User: The target is the LmrA/YxaF-like C-terminal domain-containing transcriptional regulator from an unclassified Streptomyces, possibly just one domain of it. The binder is an antibody Fv.

Target: MAAAEAFARWRSLVHDKLRSSGISESYAHDLAHTVISAIEGAELAAQVFRSKEPLEIAGKRLARLITLHQ

Starting Fv: VH: QVQLVQSGAEVKKPGASVKVSCKASGYTFTYNNINWVRQAPGQGLEWMGWISLNSGITNYAQKVQGRVTMTADTSTSTAYMDLRSLRSDDTAVYYCARLIQEDIPDGYTISAVWGQGTTVTVSS VL: DIVMTQTPLSLSVTPGQPASISCKSSQSLLIIPGYTPLYWYLQKPGQPPQLLIYEASNRASGVPDRFSGSGSGTDFTLKISRVEAEDVGIYYCMQDFQSPRTFGQGTKVEIK

Computed backbone of the complex, before any changes:
């Protein structure tokens, strides 16, 4: 499935970026899953409210969250 | 808010080593790494590596791997870059930098902080 | 290593006119939607670099709104809507998708 493959790829990229900053495997795993869950929720909200704003906000705040650990 | 102040210019002969200091002052919300970037005369920017001031973890560019050591003294908030076995093509201005800096945790106050640069001249 | 290619390498602009600089990466820089670690720095004569644009399209603190960044994947653009004398210097793109962090070769912007 194309959507599942995209989410898995993004999760792996987030996980790898977090690991490169030296945080633990278990923390990187959990945070990467949280990031992807937030994107999935933002996609649903965008569909329900017929607006790109939820995805735009989520992407921006998640970028800050990932860079906070760098 | 955050400032990075570097040690003064150095003149060295080939084969020597140089150690550049970078003192951080001011408050920061993020724990971004201190990056070292150099610029040879008339040339572009070259990333050398980074060090975490909190953990001491380092990451070096392959080109300088084996010749560089980056260290930190957390008690003085000072990072150091030690480059050994100097060659004439190591002549450059060496910068320390927080390439991305967030002084306030609002996600909208993003900047960078660069030291003033340290000129290292390697000549025979 | 990710290669960052800037064009043009030199640009001479009449004050008040627009300028546009291209940066292409040798691979996609997308981590997730909303996070593409592509950065633009300006190095004014005699000064260390300063951040203009972070994550492809966001202006850094204190940067005038005449600067804008755009692009995704591998192709990125920095635009200056009206060049001013203080905008002279060398512009660099940089990627933080993976180690080592790499810069473009730089684009020198001059006033003619």
């Amino acid at each position: 499935m194309a959507a599942a493959e995209a989410f898995a790829r993004w999760r792996s990229l987030v996980h790898d970026k977090l690991r490169s900053s030296g945080i633990s495997e278990s923390y990187a795993h959990d945070l990467a899953h949280t990031v992807i869950s937030a994107i999935e929720g933002a996609e649903l909200a965008a569909q329900v409210f017929r607006s790109k704003e939820p995805l735009e906000i989520a992407g921006k705040r998640l970028a800050r969250l990932i860079t906070l650990h760098q | 808010q955050v400032q990075l102040v570097q040690s003064g210019a150095e003149v060295k002969k080939p084969g020597a080593s140089v150690k550049v200091s970078c003192k951080a002052s001011g408050y920061t919300f993020t724990y971004n790494n201190i990056n070292w970037v150099r610029q040879a005369p008339g040339q572009g920017l070259e990333w050398m590596g980074w060090i975490s001031l909190n953990s001491g973890i380092t990451n070096y560019a392959q080109k300088v791997q084996g010749r560089v050591t980056m260290t930190a003294d957390t008690s003085t908030s000072t990072a150091y870059m030690d480059l050994r076995s100097l060659r004439s093509d190591d002549t450059a201005v060496y910068y320390c930098a927080r390439l991305i800096q967030e002084d306030i945790p609002d996600g909208y106050t993003i900047s960078a902080v660069w030291g003033q640069g340290t000129t290292v001249t390697v000549s025979s | 290593d990710i290669v960052m290619t800037q064009t043009p390498l030199s640009l001479s602009v009449t004050p008040g006119q627009p300028a546009s600089i291209s940066c292409k990466s040798s691979q996609s820089l997308l981590i997730i939607p909303g996070y593409t670690p592509l950065y633009w720095y300006l190095q004014k004569p005699g000064q260390p670099p300063q951040l203009l644009i972070y994550e492809a399209s966001n202006r850094a603190s204190g940067v005038p709104d005449r600067f804008s960044g755009s692009g995704s994947g591998t192709d990125f653009t920095l635009k200056i809507s009206r060049v001013e004398a203080e905008d002279v210097g060398i512009y660099y793109c940089m990627q933080d998708f993976q180690s080592p962090r790499t810069f473009g070769q730089g684009t020198k912007v001059e006033i003619k």

Where do they meet?

Model: Every structure and binding outcome here is a computer prediction, not a measurement. H: and L: mark the binder's heavy and light chains, each numbered sequentially, and target residues have no prefix.

The site is mostly helical. CDR-L1 lies against a hydrophobic patch including W10, I39, L62 and I66. L:E55 and L:D96 form salt bridges with R64 and K17 respectively, while the heavy chain reaches G22, K60, R61 and L68. Each step is compared with the parent, the best design so far.

User: What happens with L:I32→M, L:Y35→F and L:E55→R? The isoleucine touches W10, I39 and L62, the tyrosine touches A63 and I66, and the glutamate pairs with R64.

Model: The variant is predicted to bind far worse, with no reliable pose. Turning a salt bridge into two facing positive charges is a plausible cause, but the three swaps cannot be separated.

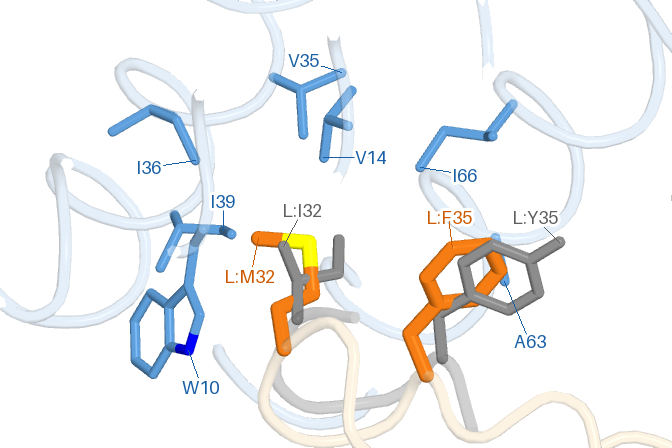
L:I32→M and L:Y35→F are overlaid on the parent's pose near W10, I39, A63 and I66, with old side chains gray, new ones orange and target residues blue. In every panel, a dashed line is a polar contact in that particular model; a bond that most other predictions lack is treated as absent in the text.

User: And L:Y54→R, at a framework position that grazes R64?

Model: Predicted binding is far worse, and the binder cannot be placed with confidence. The tyrosine may support the nearby loops, since its faint contact does not explain such a drop.

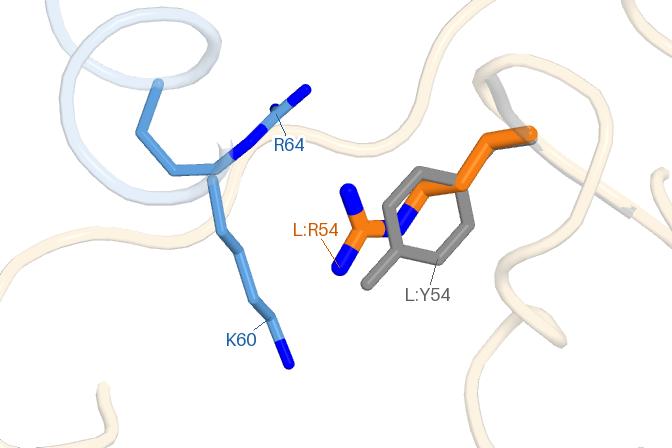
L:Y54→R is overlaid on the parent's pose beside K60 and R64.

User: What about H:N32→Y, H:Q101→M and L:L30→F? The asparagine brushes T67 and Q70, the glutamine has no lasting contact, and the leucine brushes W10 and L13.

Model: This design is predicted to bind better and becomes the parent. H:Y32 rests against H69 and Q70, L:F30 meets W10, and H:M101 still lacks a steady partner. H:N33 gains hydrogen bonds to the backbones of S21 and H69, and H:W50 reaches G22. The rings may fill space that smaller residues leave open, though no single swap can take the credit.

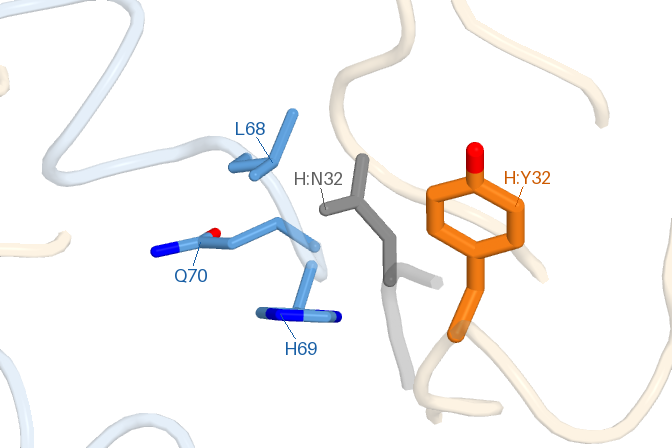
H:N32→Y appears beside L68, H69 and Q70, with the old binder laid onto the new pose.

User: L:R101 in CDR-L3 sits near K17, another positive charge. What does L:R101→K do?

Model: It is predicted to bind better and is carried forward. The lysine lightly touches Q70. In CDR-L1, L:I31 gains a backbone hydrogen bond to W10, L:I32 reaches V35, and L:P33 reaches I39. The charge is unchanged, so the benefit may come from positioning it away from K17.

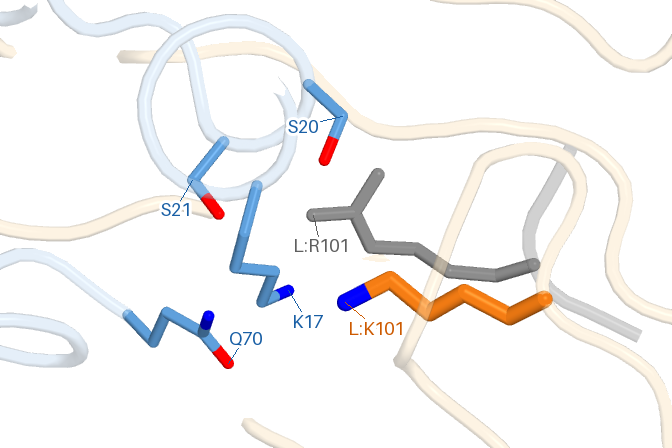
L:R101→K is shown with K17, S20, S21 and Q70.

User: L:I32 now nestles among W10, V35, I39 and L62. How does L:I32→K fare?

Model: Far worse binding is predicted, and no dependable pose emerges. Burying a charge among hydrophobic side chains probably strips away its water without offering it a partner.

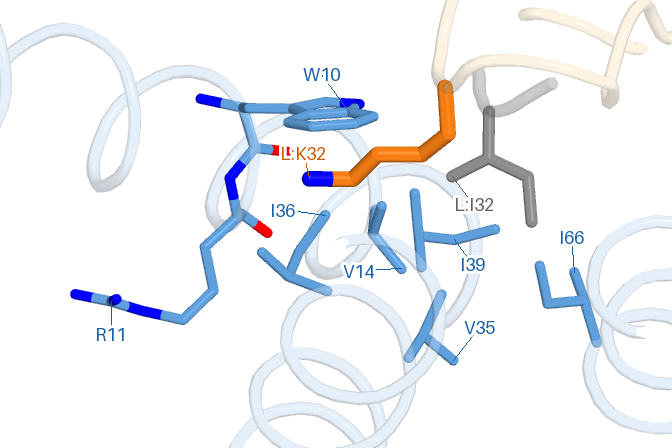
L:I32→K is overlaid on the parent's pose among W10, V35, I39 and I66.

User: And L:Y35→I, where the tyrosine lies against K17, A63, I66 and T67?

Model: This variant is predicted to bind far worse, and its placement is uncertain. Isoleucine is hydrophobic, but probably too short to cover the same surface as the ring.

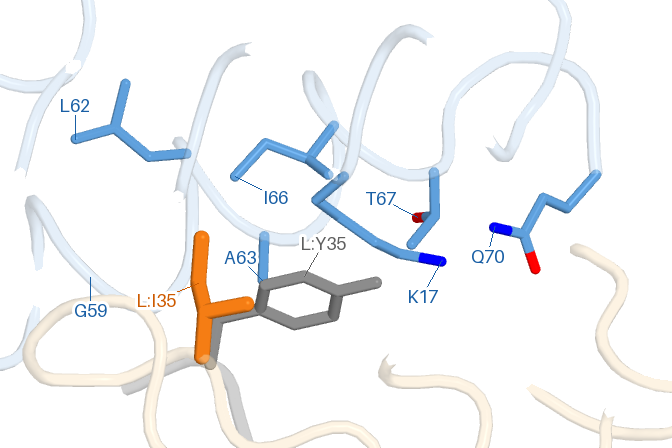
L:Y35→I is overlaid on the parent's pose near K17, A63, I66 and T67.

User: H:W50 in CDR-H2 touches S21 and G22. What comes of H:W50→F?

Model: Predicted binding is better, so the swap joins the parent. Phenylalanine keeps both contacts and adds S20. Nearby, H:N33 meets Q70, H:N54 meets H69, and H:S55 hydrogen-bonds to the G22 backbone. A smaller ring may let the heavy chain settle closer to this helix end.

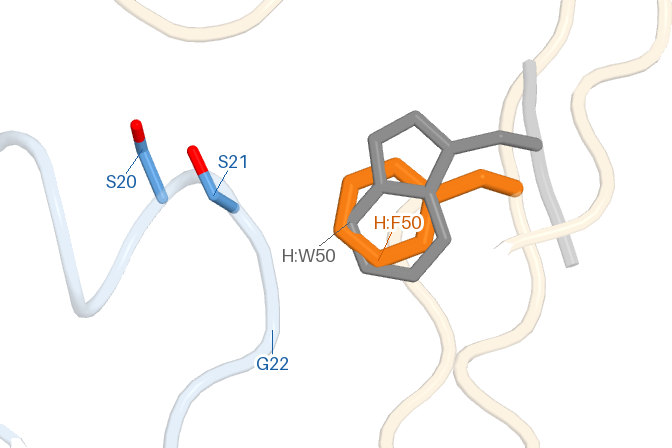
H:W50→F is shown against S20, S21 and G22.

User: Suppose H:N33→V, H:I110→F and L:Y35→I come together. The asparagine bonds to the S21 and H69 backbones and touches Q70, the isoleucine touches R64, and the tyrosine covers K17, A63, I66 and T67.

Model: The combination is predicted to bind far worse and has no trustworthy pose. L:Y35→I is already damaging alone, so this says little about the heavy-chain swaps.

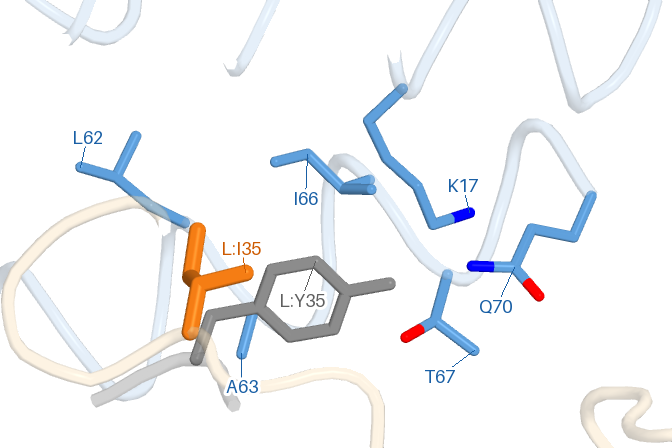
L:Y35→I is shown with K17, L62, A63, I66 and T67.

User: What about L:Y35→V alone, on that same surface?

Model: It too is predicted to bind far worse. Valine keeps A63 and I66 but loses K17 and T67, and heavy-chain contacts around H69 and Q70 rearrange. As with isoleucine, a short branched side chain seems to lack the reach.

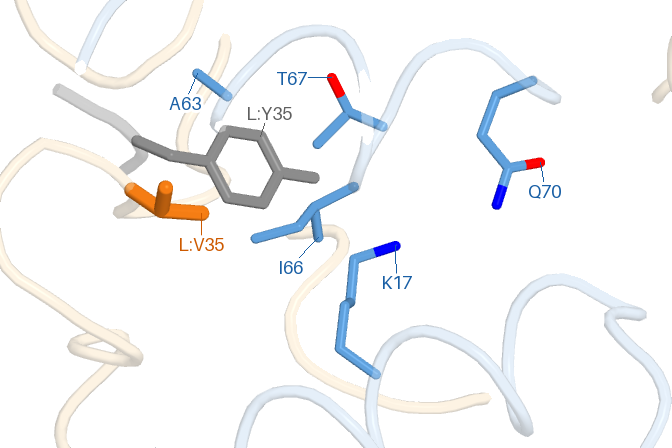
L:Y35→V is shown beside K17, A63, I66 and T67.

User: H:S55 hydrogen-bonds to the G22 backbone. What follows from H:S55→K?

Model: The prediction is worse binding. Lysine loses that bond and only skims S24, while H:N54 leaves H69 and H:I100 leaves Q70. A short hydroxyl side chain probably suits this close approach to the target's loop.

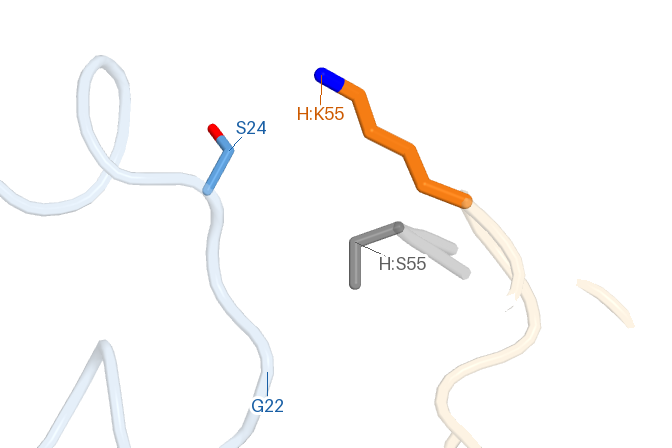
H:S55→K is shown near G22 and S24.

User: And L:G34→K, where the glycine just brushes G59 and A63?

Model: That design is predicted to bind worse, even though lysine forms a salt bridge with E56 and leans on G59. L:I31 loses its bond to W10, L:I32 loses V35, and L:P33 loses I39. Glycine may permit a loop shape worth more than the added charge pair.

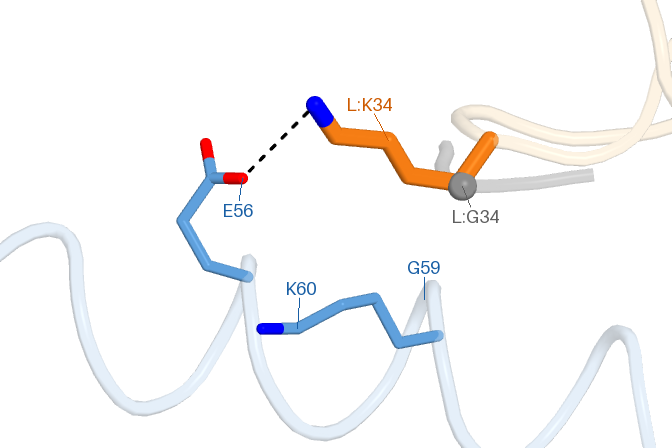
L:G34→K is shown with E56, G59 and K60.

User: How about H:Y32→K, H:G107→L and L:Y54→D? H:Y32 rests on H69 and Q70, the glycine grazes K60, R61 and R64, and L:Y54 grazes R64.

Model: Together they give far worse predicted binding. H:K32 keeps Q70 and bonds to the L68 backbone, but the other two make no stable contact. Despite some gains elsewhere, H:Y31, H:N33 and H:N54 all lose interactions with H69. That may contribute, though no one swap can be blamed.

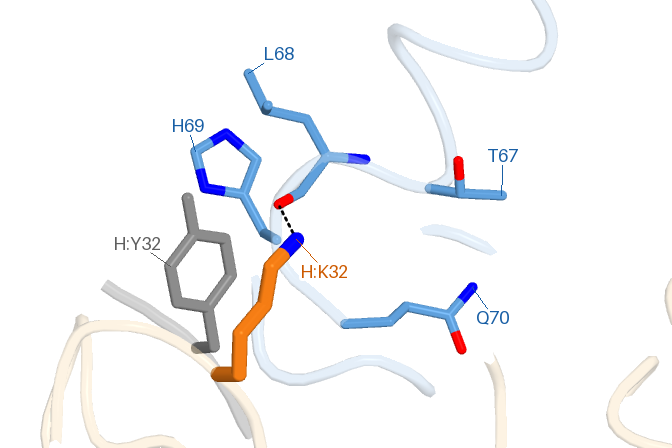
H:Y32→K is shown beside T67, L68, H69 and Q70.

User: What does H:G107→R do alone, at that CDR-H3 glycine near K60, R61 and R64?

Model: It is predicted to bind far worse. Arginine makes only glancing contact with R61. H:Y108 gains contact with R61, but the backbone hydrogen bonds from H:D106 to R61 and L:I31 to W10 disappear. Bulk here may distort the loop, and a positive charge is a poor match for this basic patch.

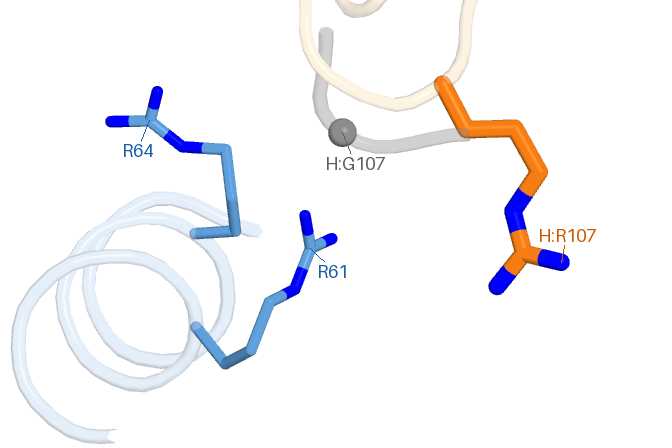
H:G107→R is shown with R61 and R64.

User: L:F97 in CDR-L3 sits against L13. What about L:F97→I?

Model: Binding is predicted to be worse. Isoleucine leaves L13 and only brushes K17 and S20. L:K101 ends up near K17, L:I31 loses its bond to W10, and L:P33 loses I39. The ring probably helps seat the light chain.

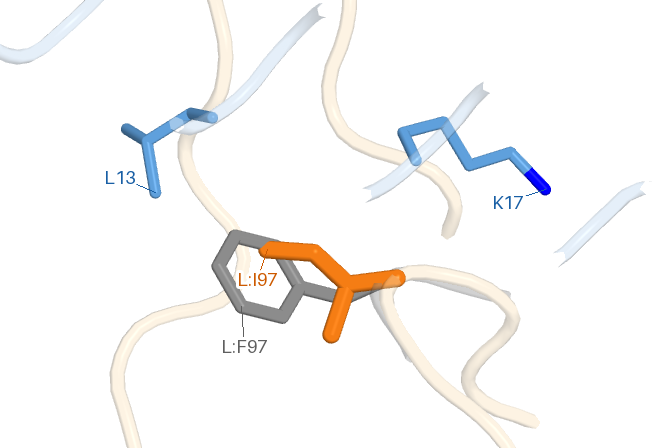
L:F97→I is shown near L13 and K17.

User: And H:N54→S, H:Y108→N and L:P33→V? The asparagine touches H69, the tyrosine touches K60, and the proline touches W10, I39 and L55.

Model: This step is predicted to bind far worse, leaving no credible pose. Lost packing or a looser CDR-L1 could be responsible, but the swaps are not tested separately.

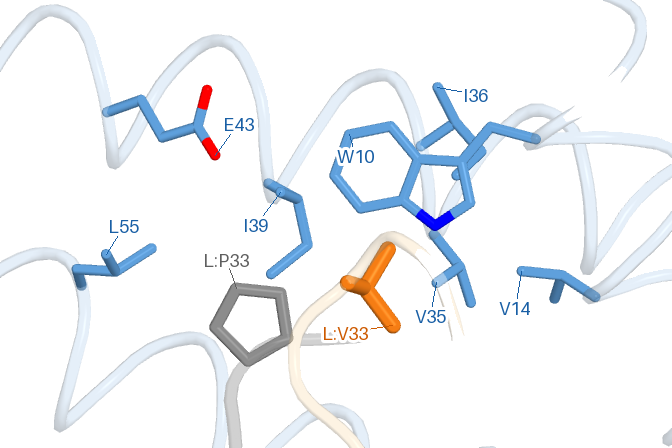
L:P33→V is overlaid on the parent's pose near W10, I39 and L55.

User: Which design is best overall, and what does this target want?

Model: The best carries H:N32→Y, H:W50→F, H:Q101→M, L:L30→F and L:R101→K. It is predicted to bind far better than the start, with a confidently modelled interface.

Final Fv: VH: QVQLVQSGAEVKKPGASVKVSCKASGYTFTYYNINWVRQAPGQGLEWMGFISLNSGITNYAQKVQGRVTMTADTSTSTAYMDLRSLRSDDTAVYYCARLIMEDIPDGYTISAVWGQGTTVTVSS VL: DIVMTQTPLSLSVTPGQPASISCKSSQSLFIIPGYTPLYWYLQKPGQPPQLLIYEASNRASGVPDRFSGSGSGTDFTLKISRVEAEDVGIYYCMQDFQSPKTFGQGTKVEIK

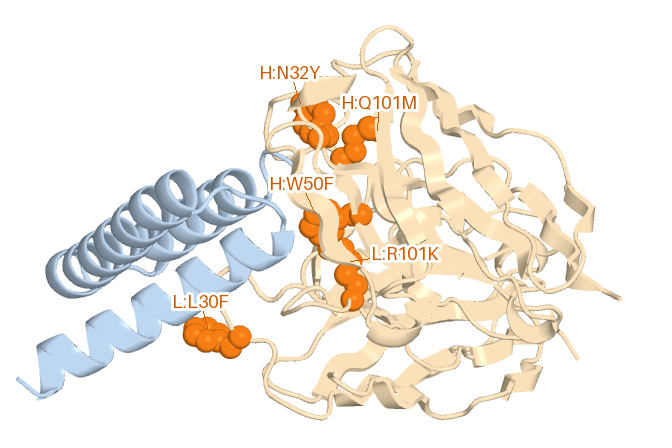
The whole final complex shows the target in pale blue, the binder in pale orange, and side chains that differ from the start as orange spheres.

The predictions favor a hydrophobic CDR-L1, with L:F30, L:I32 and L:P33 around W10 and the ring of L:Y35 spanning K17, A63, I66 and T67. Beside it, aromatic L:F97 covers L13, and acidic L:E55 and L:D96 pair with R64 and K17. Lysine is preferred to arginine at L:101.

On the heavy chain, they favor phenylalanine over tryptophan at H:50 and a small hydrogen-bonding residue at H:55, both near G22. Aromatic H:Y32 and polar H:N33 hold H69 and Q70, though neither is tested alone.

They argue against a charge at L:32, short branched residues at L:35 or L:97, arginine at L:54, and long basic side chains in place of H:S55, L:G34 or H:G107.